# Reshaping a nanobody against a Bacillota protein

The target was a nucleotide modification associated domain-containing protein from Bacillota.

Target sequence, possibly a single domain: MNKLDRFIDLTDEMRGIYQAKNSDYGDSFGETYKKLGLVSAVTRISDKTNRLQNLCINESKVKDESIRDTLMDLANYAILTIIEMEG

Starting nanobody, numbered sequentially along the chain: EVQLVESGGGLVQTGGSLRLSCTASGSTISDFNIGWYRQVPGTQYELVAGIKPDGGITYEDSVKGRFTISRDNAKNTLYLQMNSLKPEDTGMYYCAGTDEKTEKDSWGQGTQVTVSS

Folding the sequences together gives this model.
């Protein structure tokens, strides 16, 4: 599978995660953004970056799935932040 | 559905004290990064005090030494003890938090605190 096909598959997975969370929880990210602004979004992103740094230091192969999940969360928050900034 | 209900607000004189309570239903607050926010007239919302599941506590600089956040996991309740109140502490106080597992935010409806001179 080439990199374009993998990119498409990953963005489909990201969309599915977003849809499931939004269906279960509503748009709490957007509601908090309205109250606290960009700082709330950047704080979420920073937390994910800090987690990635900690996972890299631990050098555990069991952590590869945690790194992947954290990167997916980070990518989703980045997209959600752009949505709120442009809304 | 997680619900947060604040209580304990009111009118108090400068130098007085109030204790705010926030009772949660539909979830366990010990799993939350949870705290108190306030909206002071003419300002944006600001964090007053927060407590993490691991017990880590943060205070806004202007309330350090005067306010104390705590939680009672058995009652599923968050507290804010507010001492040495000043007119600039006047505002609507909200209990709000993020479930660390789902990362969903929840906000209460607020309780008014008014500090008179």
């Amino acid at each position: 599978m080439n990199k374009l096909d993998r990119f498409i598959d990953l963005t489909d997975e990201m969309r599915g995660i977003y849809q499931a969370k939004n269906s279960d929880y509503g748009d709490s990210f957007g509601e908090t953004y309205k109250k606290l602004g960009l700082v709330s979004a950047v704080t979420r992103i920073s937390d994910k970056t800090n987690r990635l740094q900690n996972l890299c230091i631990n050098e555990s192969k069991v952590k590869d799935e945690s790194i992947r999940d954290t990167l997916m969360d980070l990518a989703n928050y980045a997209i959600l932040t752009i949505i709120e900034m442009e809304g | 559905e997680v619900q947060l209900v604040e209580s304990g607000g009111g009118l108090v004189q400068t130098g007085g004290s109030l204790r705010l309570s926030c009772t949660a239903s539909g979830s366990t607050i010990s799993d939350f990064n949870i705290g108190w926010y306030r909206q002071v007239p003419g300002t944006q919302y600001e964090l007053v005090a927060g407590i993490k599941p691991d017990g880590g506590i943060t205070y806004e600089d202007s309330v350090k030494g005067r306010f104390t956040i705590s939680r009672d996991n058995a009652k599923n309740t968050l507290y804010l003890q507010m001492n040495s109140l000043k007119p600039e502490d006047t505002g609507m106080y909200y209990c709000a938090g993020t479930d660390e597992k789902t990362e969903k935010d929840s906000w209460g409806q607020g309780t008014q605190v008014t500090v008179s001179s």

All structures and binding effects described here came from computation, not from measurement.

## CDR3 and the target's helices

Round 1 made four replacements in the binder's CDR3 loop: T102S, E103D, K104M and D105Y. On this prediction, they would make binding weaker. In the starting binder, T102 and K104 rested against target Y25, while E103 formed a salt bridge with target K48 and hydrogen bonds with Y77 and R44. Binder D105 paired with target R44 and hydrogen-bonded to S28 and T32.

The variant could not be placed reliably on the target, so its contacts were unknown. Exchanging the small, charged D105 for a bulky neutral ring was a plausible cause, though any of the four could have contributed. The starting design was kept.

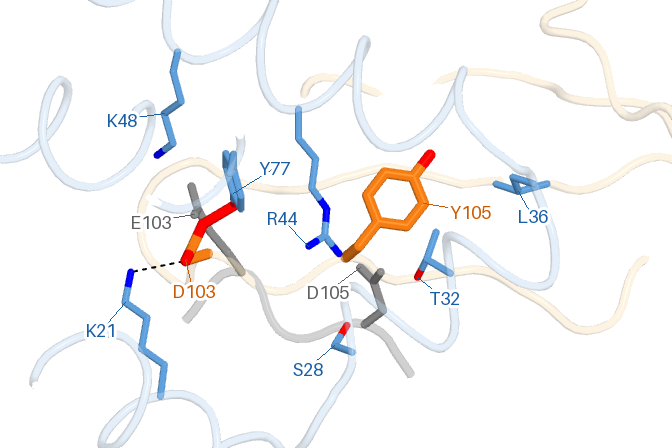
Binder replacements E103D and D105Y, with old side chains in gray, new ones in orange, and target residues including T32, R44, K48 and Y77 in blue. The close-ups each come from a single predicted structure, whose polar contacts are dashed; the description keeps to bonds found in a majority of the models.

Round 2 introduced T28S in the binder's CDR1, with T98H, E100R and K104V in CDR3. In the model, this set seemed to enhance affinity. Where T98 had only grazed target R44, the larger H98 lay against it and formed a hydrogen bond. V104 kept the contact with target Y25, offering the ring a compact nonpolar surface in place of a flexible, charged chain. Binder positions 28 and 100 had no lasting contact before or after.

Nearby, binder T102 gained a backbone hydrogen bond to target K21, and E103 lost its own to target R44. The contacts suggested H98 and V104 as the useful changes, but neither was tested alone. All four were carried forward.

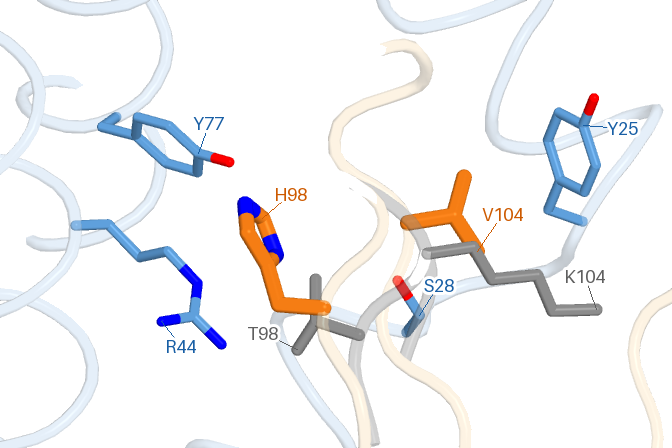
Binder replacements K104V and T98H beside target Y25, S28, R44 and Y77.

Round 3 tried V104Q and D105L. With these, the binder was expected to bind far less tightly than the best design so far. Leucine is close to aspartate in shape, but its side chain could neither pair with target R44 nor hydrogen-bond to T32. Glutamine also put a polar group where valine had met target Y25. No dependable binding arrangement emerged to confirm either explanation, and the pair was dropped.

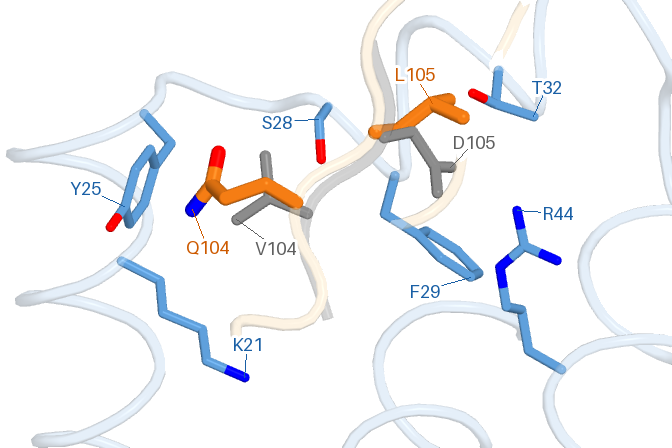
Binder D105L and V104Q, overlaid on the earlier design's pose, near target Y25, S28, T32 and R44.

Round 4 combined H98P, T102V, E103N and D105Y. The computed verdict on binding was a large loss. The acids at binder positions 103 and 105 had paired with target K48 and R44, and both became neutral. Proline also removed the histidine that met R44 and may have constrained the loop. The variant's position on the target was uncertain, these effects could not be separated, and nothing was retained.

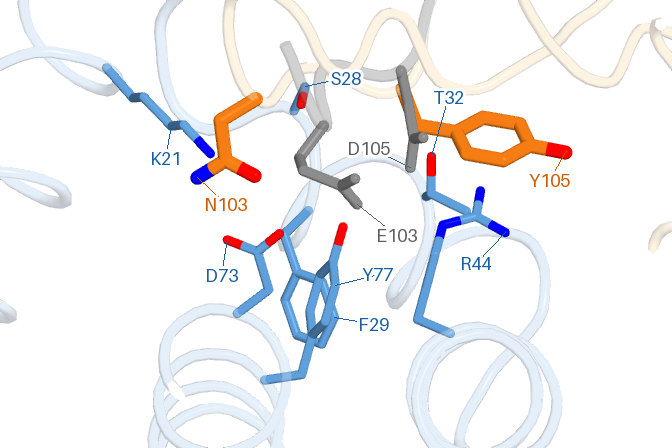
Binder D105Y and E103N, superimposed on the earlier design's pose, with target T32, R44, D73 and Y77.

## The region around target K48 and Y77

Round 5 made T102D and E103V. When these went into the binder, predicted binding went down sharply. T102 had made a backbone hydrogen bond to target K21, and E103 had engaged target K48 and Y77 while sitting near the like-charged D73. Valine would remove that repulsion, but also the salt bridge and the hydrogen bond. An acid one position earlier apparently did not compensate, although the modelled complex was too uncertain to show new contacts. Both replacements were discarded.

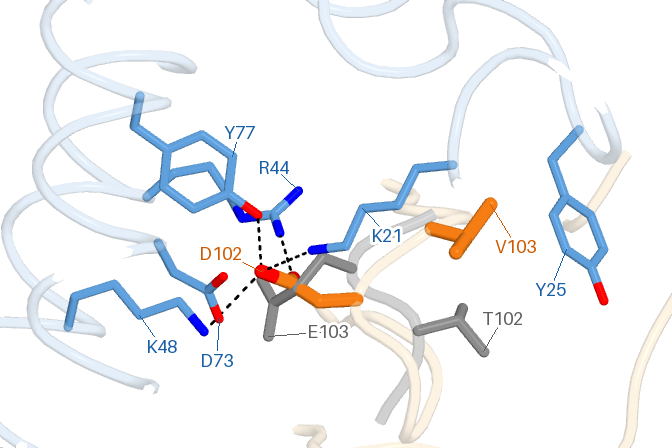
Binder E103V and T102D among target K21, Y25, K48, D73 and Y77.

Round 6 paired E103Y with V104Q. Against the best design so far, they likely lost on predicted binding, and by a wide margin. Tyrosine could in principle stack with target Y77, but it offered no negative charge to K48, while glutamine again replaced the nonpolar contact with target Y25. Without a trustworthy placement, these remained inferences. Neither change was kept.

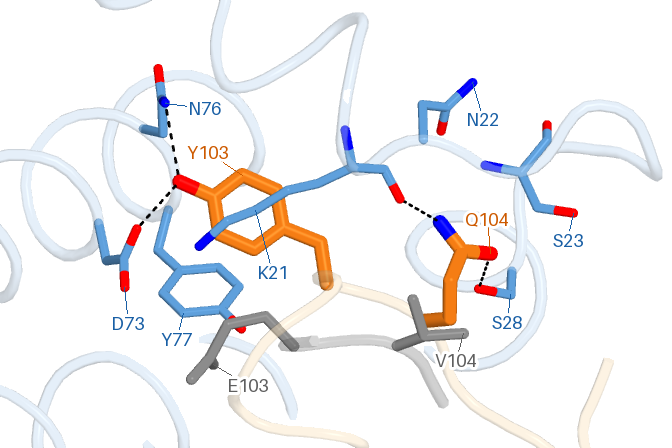
Binder E103Y and V104Q with target K21, S28, D73, N76 and Y77.

## Around target R44, D47 and K21

Round 7 tested N33G in CDR1 and H98D in CDR3. On this prediction, the pair would make binding much weaker. Binder N33 had only brushed target D47, whereas H98 had leaned on target R44 and hydrogen-bonded to it. An aspartate beside an arginine might look attractive, yet the variant found no convincing fit. Losing the histidine ring, crowding another acid near binder D105 or loosening CDR1 with glycine could each have mattered. The design stayed as it was.

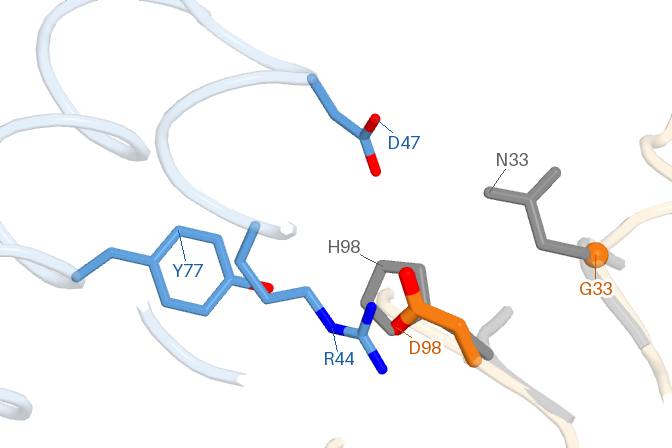
Binder H98D and N33G, laid over the earlier design's pose, near target R44, D47 and Y77.

Round 8 brought in T102I and E103D. These seemed to enhance modelled affinity. I102 gave up threonine's backbone hydrogen bond to target K21 and settled against Y25, a suitable partner for a hydrophobic side chain. The shorter D103 kept the links to target K48 and Y77 and added a salt bridge and a backbone hydrogen bond to K21, though it remained near D73. Binder H98 lost its hydrogen bond to target R44.

Both replacements were carried forward. E103D had also been part of the weaker set in round 1, a reminder that a group's result need not apply to each member.

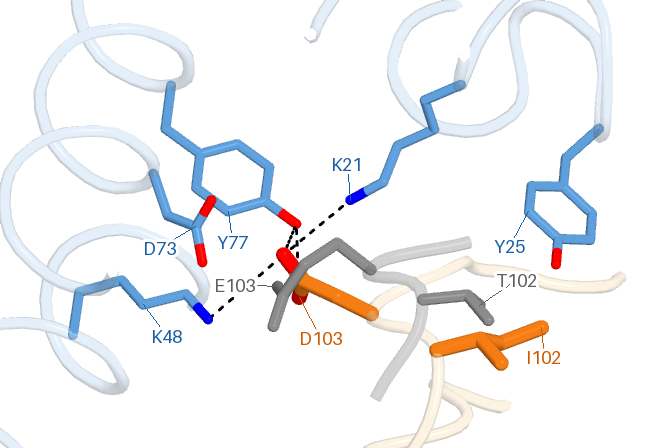
Binder E103D and T102I beside target K21, Y25, K48, D73 and Y77.

Round 9 made N33D in CDR1 and P53T in CDR2. With them, the binder was expected to bind more tightly. Neither original residue had a persistent target contact at this stage, and T53 gained none. D33 lay near target D47, a meeting of like charges that would ordinarily be unfavorable. The contacts therefore did not explain the gain. Both replacements joined the best design so far.

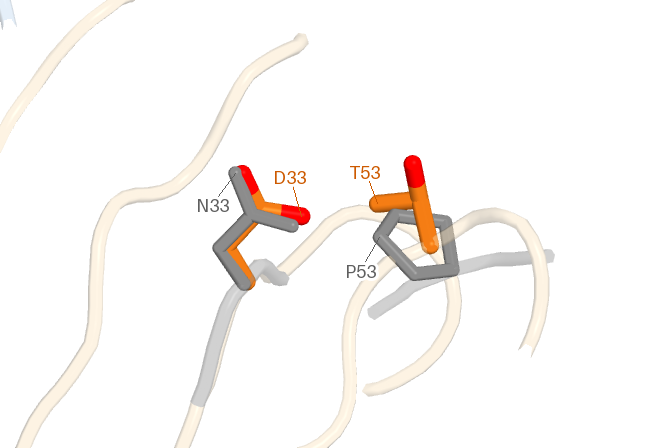
Binder N33D and P53T, with no target residue near enough to be drawn.

## The acidic residues of CDR3

Round 10 combined R100G, I102V, D103A and D105E. The predicted effect on binding was a large loss. By now binder R100 formed a salt bridge with target D47, despite lying near the positive R44. Glycine removed that side chain, valine shortened the residue touching target Y25, and alanine removed the acid serving target K21 and K48. D105E preserved its charge but lengthened its reach. The new contacts could not be established, and the set was rejected.

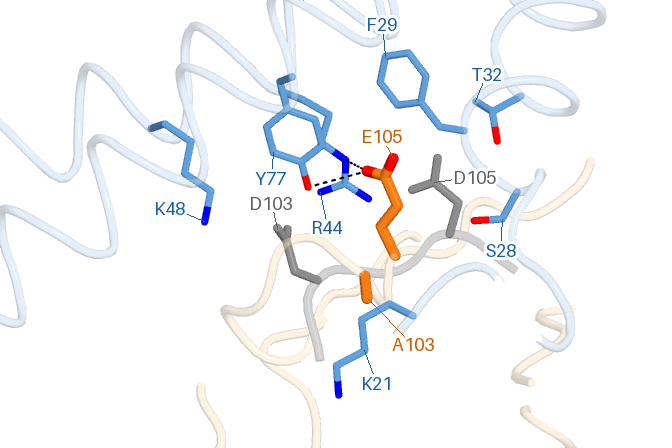
Binder D105E and D103A facing target K21, S28, T32, R44, K48 and Y77.

Round 11 introduced H98N, D103S, V104E and D105N. Once they were made, computed binding to the target fell steeply. Serine and asparagine can form hydrogen bonds, but could not reproduce the salt bridges of binder D103 and D105. The set also removed the ring resting on target R44 and put a charge where valine had touched target K21 and Y25. Polarity alone appeared insufficient, though no reliable complex was available to check this. None of the four was adopted.

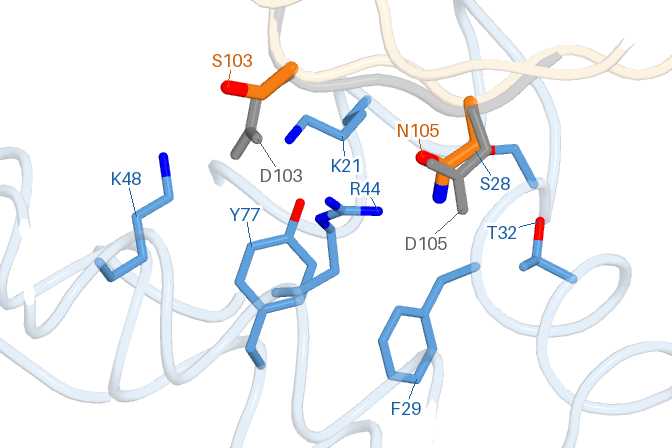
Binder D105N and D103S, overlaid on the earlier design's pose, with target K21, T32, R44 and K48.

Round 12 tried I102L, D103N, V104M and D105E. Compared with the best design so far, the set likely lost heavily on modelled binding. Each replacement looked conservative, yet together they left the binder without a well-defined position. N103 lacked the charge that had paired with target K21 and K48, and E105 may have been too long for the site formed by target S28, T32 and R44. Altered packing against target Y25 could also have contributed. The variant was set aside.

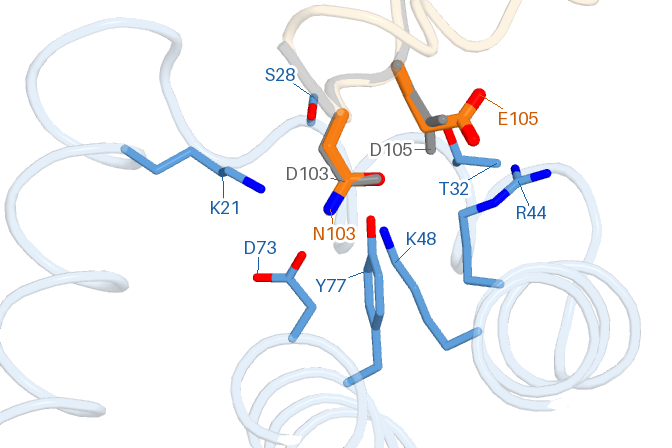
Binder D105E and D103N, superimposed on the earlier design's pose, near target K21, S28, T32, R44 and K48.

## CDR3 from target Y25 to D47

Round 13 made R100H and V104I. On this prediction, they would make binding about the same. H100 only skimmed target D47, giving up arginine's salt bridge but also its unfavorable closeness to target R44. I104 still lay against target Y25, though no longer against K21. These changes may have offset one another, or each may have mattered little. The binder kept R100 and V104.

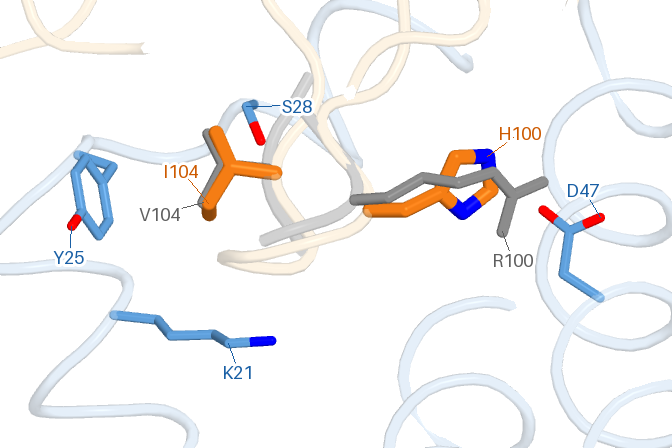
Binder V104I and R100H with target K21, Y25, S28 and D47.

Round 14 paired S28L in the binder's CDR1 with V104I. This seemed to leave predicted affinity essentially intact. Binder position 28 had no stable target contact with either side chain, and I104 touched target K21 and Y25 as valine had. Together with the previous round, this suggested that position 104 tolerated a slightly larger branched side chain without clear benefit. Neither replacement was carried forward.

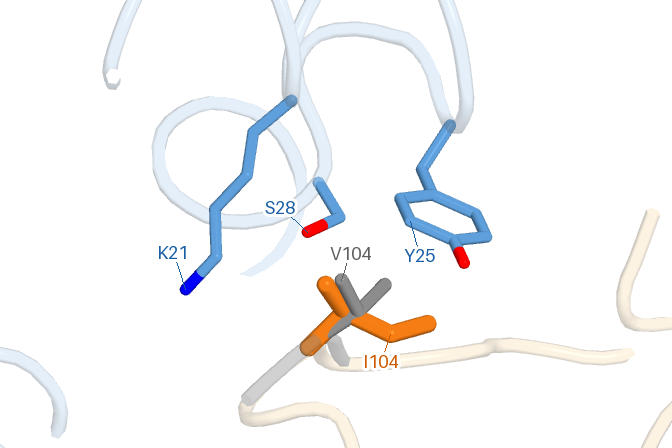
Binder V104I next to target K21, Y25 and S28.

Round 15 tested H98E and D105N. With this pair, the binder was expected to bind much less tightly. Both original residues had met target R44, H98 through close packing and D105 through a salt bridge. The replacements effectively moved the negative charge from position 105 to 98, so the result suggested that its location mattered, or that the histidine ring did. The variant could not be positioned with confidence and was dropped.

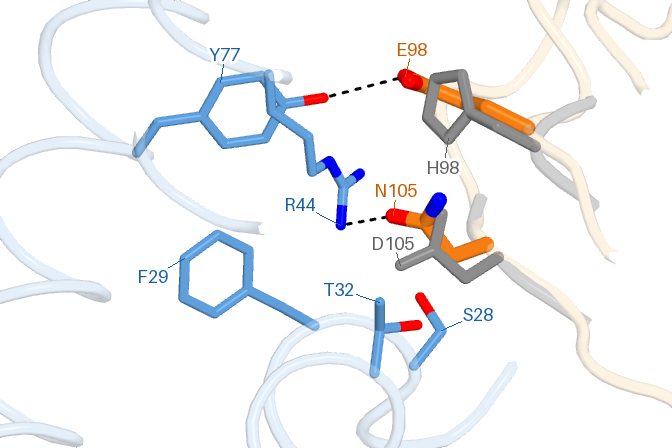
Binder D105N and H98E beside target S28, F29, T32, R44 and Y77.

Round 16 introduced R100Y and D103Y. The computed call on binding was a large loss. Neutral rings replaced the binder's salt-bridge partners for target D47, K21 and K48, and no credible bound arrangement emerged. Because the round 13 variant had tolerated losing R100, D103Y was the likelier cause, although tyrosine's bulk at position 100 could not be excluded. Neither was kept.

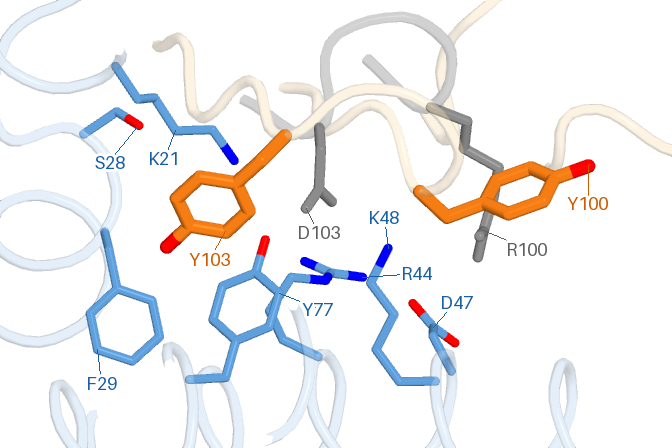
Binder D103Y and R100Y, laid over the earlier design's pose, among target K21, R44, D47, K48 and Y77.

## The interface as a whole

The best design overall came from round 9 and carried T28S, N33D, P53T, T98H, E100R, T102I, E103D and K104V. It was predicted to bind far better than the starting nanobody, with moderate confidence in the modelled interface.

Final nanobody: EVQLVESGGGLVQTGGSLRLSCTASGSSISDFDIGWYRQVPGTQYELVAGIKTDGGITYEDSVKGRFTISRDNAKNTLYLQMNSLKPEDTGMYYCAGHDRKIDVDSWGQGTQVTVSS

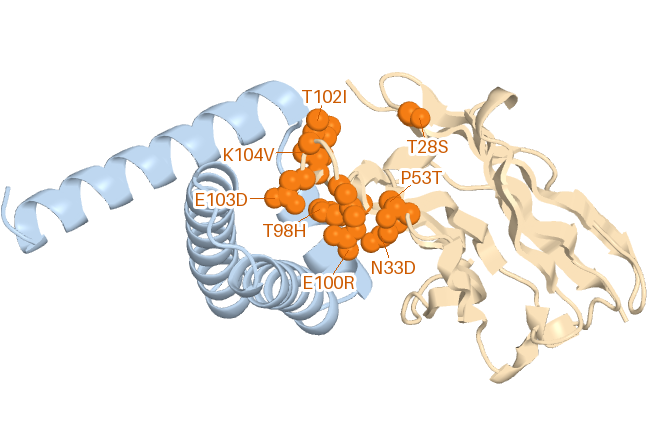
The whole final complex, with the target in pale blue, the binder in pale orange and the side chains that differ from the start as orange spheres.

The predictions favored a CDR3 with short acids at positions 103 and 105. Binder D103 engaged target K21, K48 and Y77, while D105 engaged target S28, T32 and R44. Beside them, the favored design set branched nonpolar residues against target Y25: isoleucine at 102 and valine at 104, where isoleucine also appeared acceptable. Binder H98 rested on target R44. The framework residues Y37, Y45 and W107, which were never varied, covered target K35 and L36. Binder positions 28 and 100 looked more permissive, and D33 with T53 was favored for reasons the contacts did not reveal.

The predictions argued most consistently against a neutral residue at binder position 103, or against exchanging D105 for tyrosine, leucine, asparagine or even glutamate. Variants with an acid at 98, or with glutamine or glutamate at 104, also fared poorly. Because replacements always came in groups, these preferences were inferred from recurring patterns. What the predictions favored throughout was keeping both acids in place while adjusting the packing around them.